# Reshaping a nanobody against Cas2

The nanobody covers a patch of the CRISPR-associated endoribonuclease Cas2 where strands and loops meet a helix, mixing hydrophobic side chains with charged and polar ones.

Target sequence: MIPQPEILMSVYLIAYDLVEEKKNAQIDYQRLWDELRRLGAHRTQLSTWLINVTNTPQELVEHFRDFVDHNDRIWVTKVFRGERWFVNAMAGTNKWLEANPPEPR

Starting nanobody: QVQLVESGGGLVQAGGSLRLSCAASGIIFSIIAIGWYRQAPGKERELVAGILIRSSITYYADSVKGRFTISRDNAKNTVYLQMNSLKPEDTAVYYCAAELRDNPGKLYWGQGTQVTVSS

The predicted pose of the binder on its target:
């Protein structure tokens, strides 16, 4: 029996609820959006991005906490093939999912 | 549990202006974003403008930047889309949609309002 080490990619939804209390909050949130783009994430809704990475949900939450304020909320949930019918909200989402297919449950 | 009603659509000449309204009712405290989408015949529904409710951060598609303005009336649970310098290419059914905190990734749609821009 030969176990294979795999680089397992998982597709996640990252959603946020941003609460602006500061005069320069838009500058801080540009850092968030730039980091999402750097990691190859795709914005599928106003508050929701798809990302395909090898990380765990906890690692993603801990990473993105540095890009938001303590009042902001971030959700990370795994996406499985065939379970999301709403992914076509913004242009390019179907194309992104074709290039980054979610795993079966 | 969330209902959205669009209004303000109609027929307008090119170069004209129109203001759309999206009135939300039901469990509105869960709404984190409101977006305006449009769908022209034979085309995919596209996001045109949006607003994150608790930060007032706005989004505009490139095709409408400088012409469309999204705003919100905090007291009336209503989001507006002011559409200026309208072009025949803006002709579409316009929908508002809500994103809810409790169900990320799902959109809750209104019924749509027709906007027709004549040349």

Residues are numbered sequentially along each chain, without an antibody numbering scheme. All structures and binding outcomes here are computed rather than measured. Each design is built from, and compared with, the working design, initially the starting nanobody.

## Arginine in place of Tyr59

With arginine in place of Tyr59, the binder is predicted to grip far worse. This CDR2 tyrosine rests against the target's Leu46 and Met90, and the variant finds no reliable pose. A flexible, charged side chain probably suits that greasy surface less well than a ring.

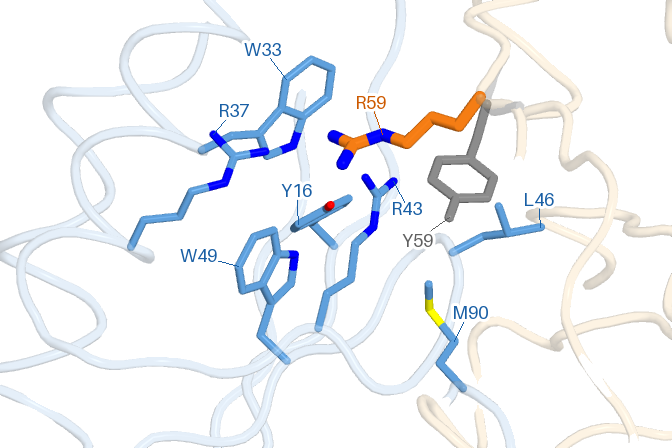
Arginine replacing Tyr59, overlaid on the earlier pose near target Leu46 and Met90, with the old side chain gray, the new orange and the target blue. Only one of the repeated predictions is pictured each time, with dashes for its possible hydrogen bonds; the description keeps to bonds found in a majority of the models.

## Valine in place of Glu99

Valine in place of Glu99 gives a much poorer predicted binder. This CDR3 glutamate packs against target Gln45 and Leu46, and hydrogen-bonds to Ser47 and the backbone of Leu46 and Ser47. Valine's side chain cannot accept hydrogen bonds, which may explain why no convincing complex emerges.

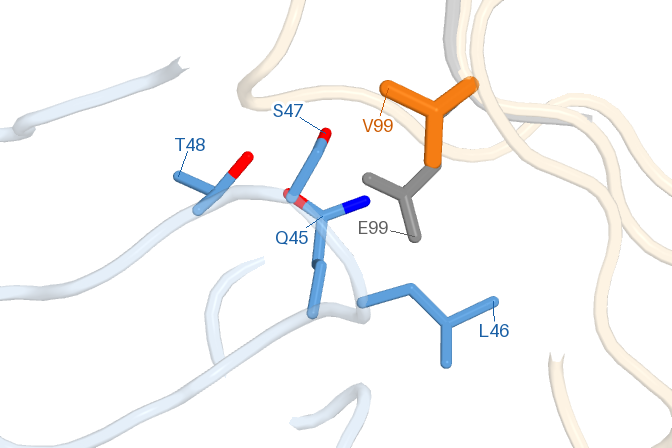
Valine replacing Glu99, overlaid on the earlier pose beside target Gln45, Leu46 and Ser47.

## Threonine in place of Ile57

Threonine in place of Ile57 is dropped, with a steep fall in computed binding. The CDR2 isoleucine lies against the target's helical Tyr29 and Trp33. Threonine keeps the branching but is smaller and polar, so it presumably covers these rings poorly. Its pose is uncertain.

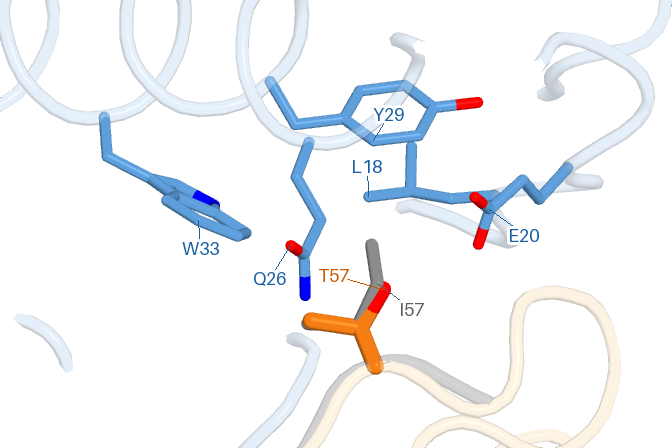
Threonine replacing Ile57, overlaid on the earlier pose near target Tyr29 and Trp33.

## Phenylalanine, methionine and phenylalanine at 50, 57 and 107

Against the working design, phenylalanine in place of Gly50, methionine in place of Ile57 and phenylalanine in place of Leu107 likely lose heavily on binding. Gly50 grazes target Leu46, Ile57 meets the aromatic pair, and CDR3's Leu107 leans on target Gln45. Added bulk could crowd the interface, but no dependable pose identifies a culprit.

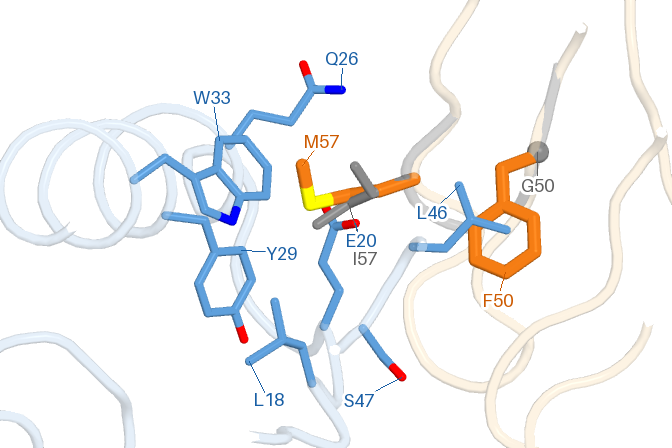
Methionine at 57 and phenylalanine at 50, overlaid on the earlier pose near target Tyr29, Trp33 and Leu46.

## Arginine and serine at 52 and 59

Arginine in place of Leu52 with serine in place of Tyr59 rates as a large predicted loss, with no settled pose. The original CDR2 residues flank target Leu46, with Leu52 also reaching target Leu18 and Tyr59 reaching Met90. Both changes remove hydrophobic cover, so either could be responsible.

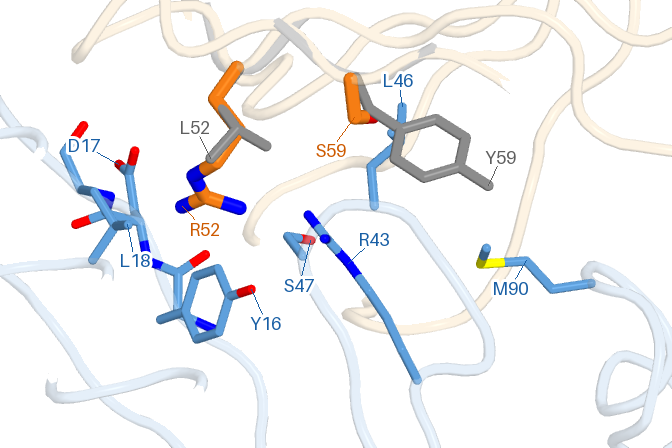
Arginine at 52 and serine at 59, overlaid on the earlier pose near target Leu18, Leu46 and Met90.

## Tyrosine and phenylalanine at 51 and 57

With tyrosine in place of Ile51 and phenylalanine in place of Ile57, the modelled grip is far weaker and the pose unresolved. Ile51 only brushes target Leu46, so a ring there might disturb CDR2 itself. Alternatively, phenylalanine may fit target Tyr29 and Trp33 less well than isoleucine.

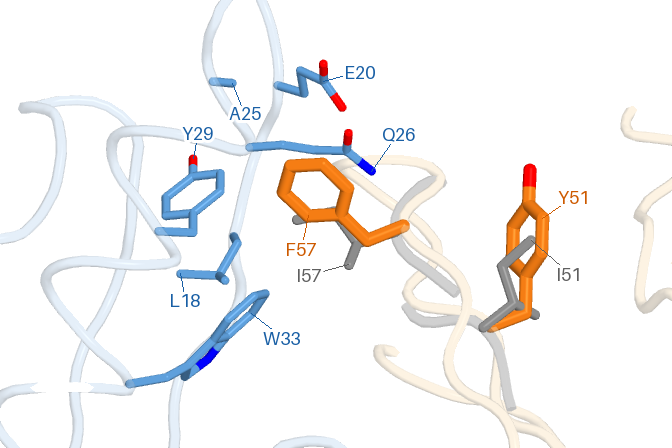
Phenylalanine at 57 and tyrosine at 51, overlaid on the earlier pose near target Tyr29 and Trp33.

## Histidine, leucine and tryptophan at 32, 57 and 59

Histidine in place of Ile32, leucine in place of Ile57 and tryptophan in place of Tyr59 make a worse predicted binder. CDR1's Ile32 touches target Asp17, while the other two positions cover hydrophobic patches. Leucine and tryptophan keep that character, hinting that shape also matters, but histidine could explain the loss and the pose is unreliable.

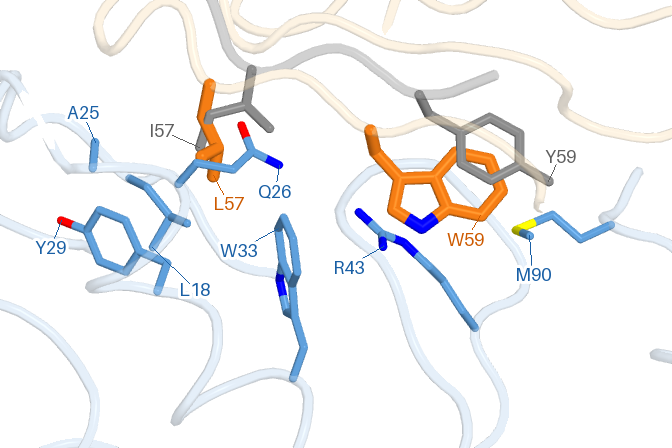
Leucine at 57 and tryptophan at 59, near target Tyr29, Trp33 and Met90.

## Glutamine in place of Ser55

Glutamine in place of Ser55 is discarded, since expected binding falls sharply. The small CDR2 serine sits against target Leu18. A longer side chain may keep the loop from approaching so closely, though no trustworthy pose confirms this.

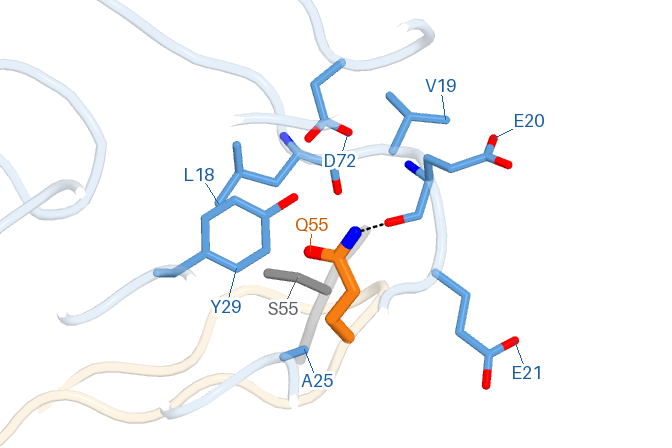
Glutamine replacing Ser55, near target Leu18, Val19 and Glu20.

## Asparagine and histidine at 101 and 105

Asparagine in place of Arg101 and histidine in place of Gly105 likely trail the working design by a wide margin, and leave the pose undefined. In CDR3, Arg101 forms a salt bridge with target Asp17, while Gly105 skims target Leu13, Gln45, Thr48 and Phe86. Lost charge and crowding are both plausible causes.

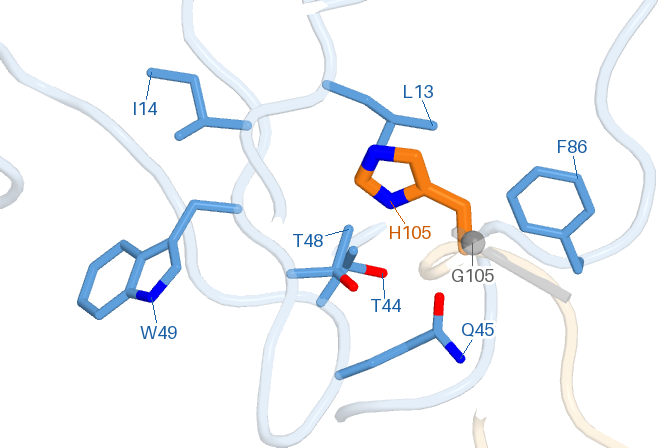
Histidine replacing Gly105, overlaid on the earlier pose near target Leu13, Gln45, Thr48 and Phe86.

## Tryptophan and methionine at 54 and 101

Tryptophan in place of Arg54 with methionine in place of Arg101 counts as a major predicted setback, without a credible pose. CDR2's Arg54 lies near the like-charged target Arg73, but also packs on target Val19 and bonds backbone to backbone with Glu20. Both binder arginines form salt bridges with target Asp17, and removing them probably leaves that acid uncompensated.

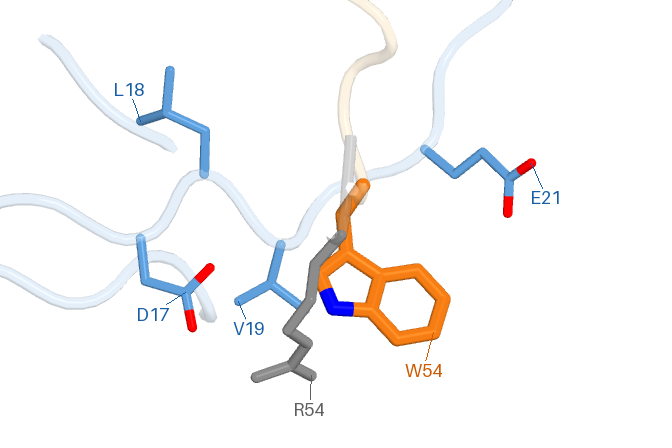
Tryptophan replacing Arg54, beside target Asp17, Leu18 and Val19.

## Glutamine, tyrosine and arginine at 35, 51 and 107

With glutamine in place of Gly35, tyrosine in place of Ile51 and arginine in place of Leu107, the computed grip weakens greatly. Gly35 and Ile51 lie at the fringe of target Leu46, and Leu107 rests on target Gln45. Each replacement is larger and may not fit, but no firm pose separates their effects. The starting nanobody remains the working design.

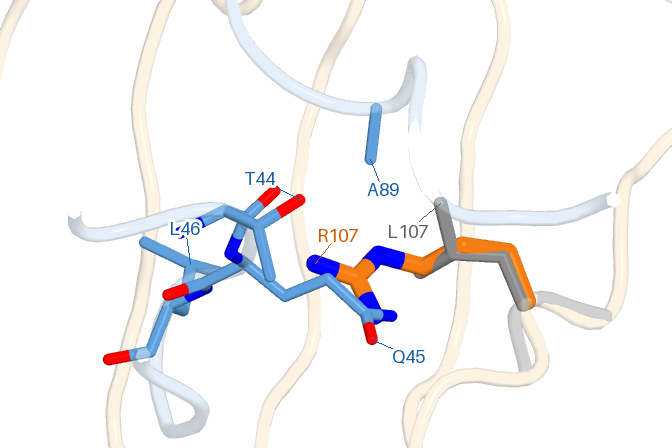
Arginine replacing Leu107, overlaid on the earlier pose near target Gln45, Leu46 and Ala89.

## Threonine and valine at 28 and 34

Threonine in place of Ile28 and valine in place of Ile34 give a better predicted binder, which becomes the working design. In CDR1, position 28 makes no lasting target contact before or after, and position 34 still just grazes target Leu46. Elsewhere, binder Ser55 gains a hydrogen bond to the backbone of target Leu18. The smaller residues may let the loops settle differently, though neither can be credited alone.

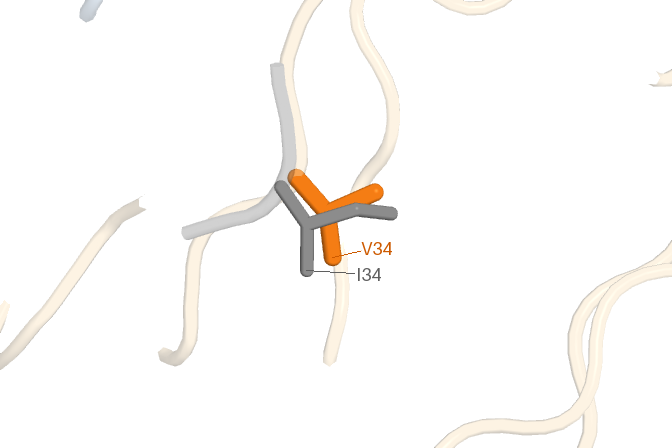
Valine replacing Ile34, with no target residue close enough to draw.

## Valine in place of Ile32

Valine in place of Ile32 is kept, as modelled binding improves. Isoleucine touches target Asp17 and Ser47 in the working design, whereas valine touches only Asp17. No new contact at this position explains the gain, but a compact side chain may fit more easily beside these polar residues.

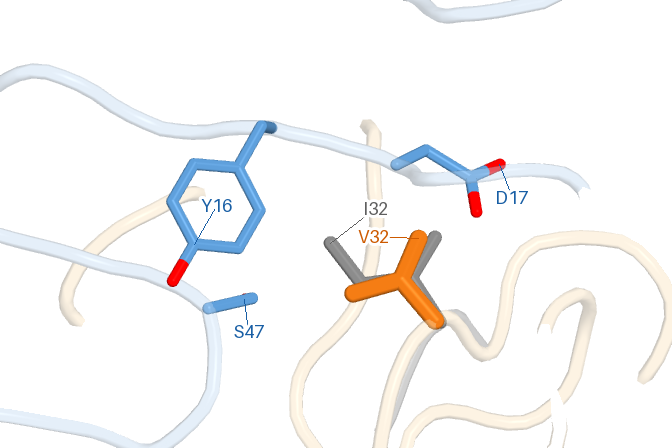
Valine replacing Ile32, near target Tyr16, Asp17 and Ser47.

## Isoleucine and glutamine at 104 and 106

Against the working design, isoleucine in place of Pro104 and glutamine in place of Lys106 likely tie on binding. In CDR3, isoleucine retains proline's contact with target Ala15 and adds Trp75, but a backbone hydrogen bond to target Arg84 disappears. Glutamine brushes target Gln45, as lysine does, and also Trp85. Gains and losses may cancel, and the pair is not adopted.

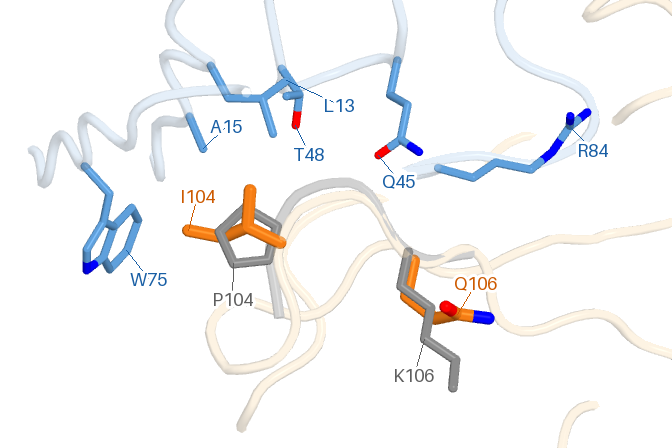
Isoleucine at 104 and glutamine at 106, near target Ala15, Gln45, Trp75 and Arg84.

## Aspartate, isoleucine and glutamine at 29, 104 and 106

Aspartate in place of Phe29, isoleucine in place of Pro104 and glutamine in place of Lys106 rate as a predicted gain, and all are carried forward. Ile104 again meets target Ala15 and Trp75, while Gln106 now packs against target Trp85 and hydrogen-bonds to its backbone. Only aspartate distinguishes this design from the previous one, yet neither residue at CDR1 position 29 steadily touches the target. Its benefit seems indirect and may depend on the other changes.

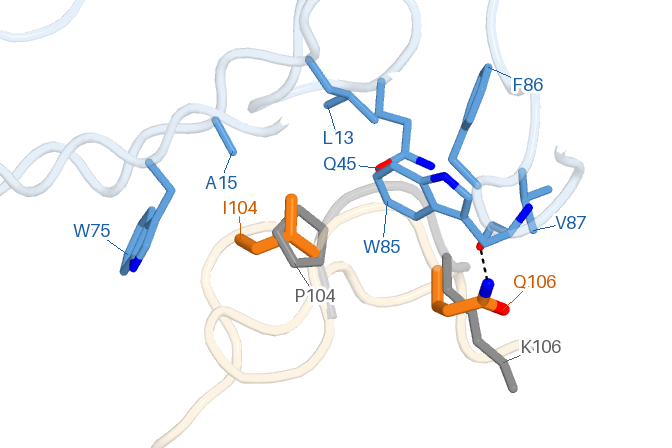
Isoleucine at 104 and glutamine at 106, near target Ala15, Trp75 and Trp85.

## Tyrosine, leucine and lysine at 32, 104 and 106

With tyrosine in place of Val32, leucine in place of Ile104 and lysine in place of Gln106, the binder is expected to grip far worse, and the changes are rejected. Tyrosine may crowd target Asp17, leucine alters the shape facing target Ala15 and Trp75, and lysine may forfeit the bond to target Trp85. Without a secure pose, these remain inferences.

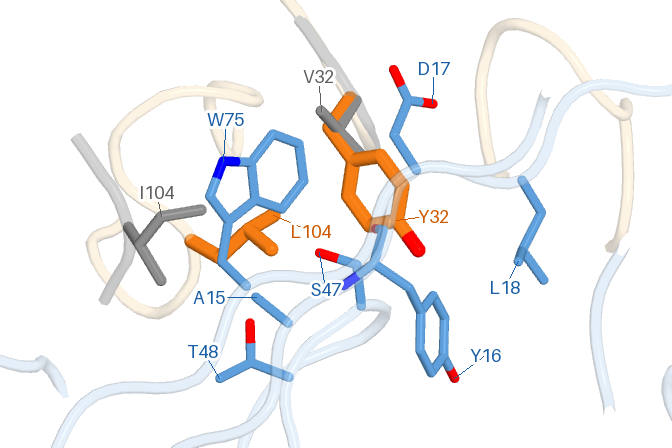
Tyrosine at 32 and leucine at 104, overlaid on the earlier pose near target Ala15, Asp17 and Trp75.

## What this target asks of a binder

The best design carries Thr28, Asp29, Val32, Val34, Ile104 and Gln106. Its interface is modelled confidently, and its predicted binding far exceeds the starting nanobody's.

Final nanobody: QVQLVESGGGLVQAGGSLRLSCAASGITDSIVAVGWYRQAPGKERELVAGILIRSSITYYADSVKGRFTISRDNAKNTVYLQMNSLKPEDTAVYYCAAELRDNIGQLYWGQGTQVTVSS

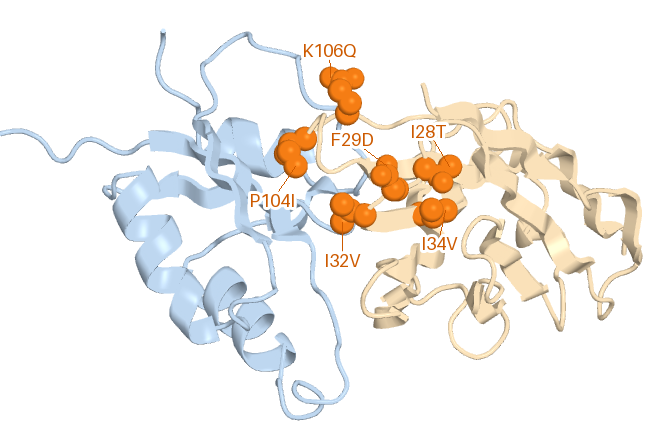
The final complex, with the target pale blue, the binder pale orange and the changed side chains as orange spheres.

The predictions favor hydrophobic cover for target Leu46 and Met90, shared among binder Ala33, Leu47, Leu52 and Tyr59, and isoleucine at binder position 57 against the target's Tyr29 and Trp33. They also favor polar partners: binder Glu99 for the target's Leu46–Ser47 loop, and binder Arg54 for target Asp17. Binder Arg101 ends up against target Trp75, without its original salt bridge.

Small side chains are preferred at binder positions 32 and 55, and probably at 105, where glycine's backbone bonds to target Gln45 and Val87. Binder Ile104 and Gln106 extend the interface to target Trp75 and Trp85, though their predicted gain appears only alongside Asp29. The models argue against putting polar side chains on the hydrophobic patches, removing partners for the target's polar groups, or adding bulk where the loops already lie close.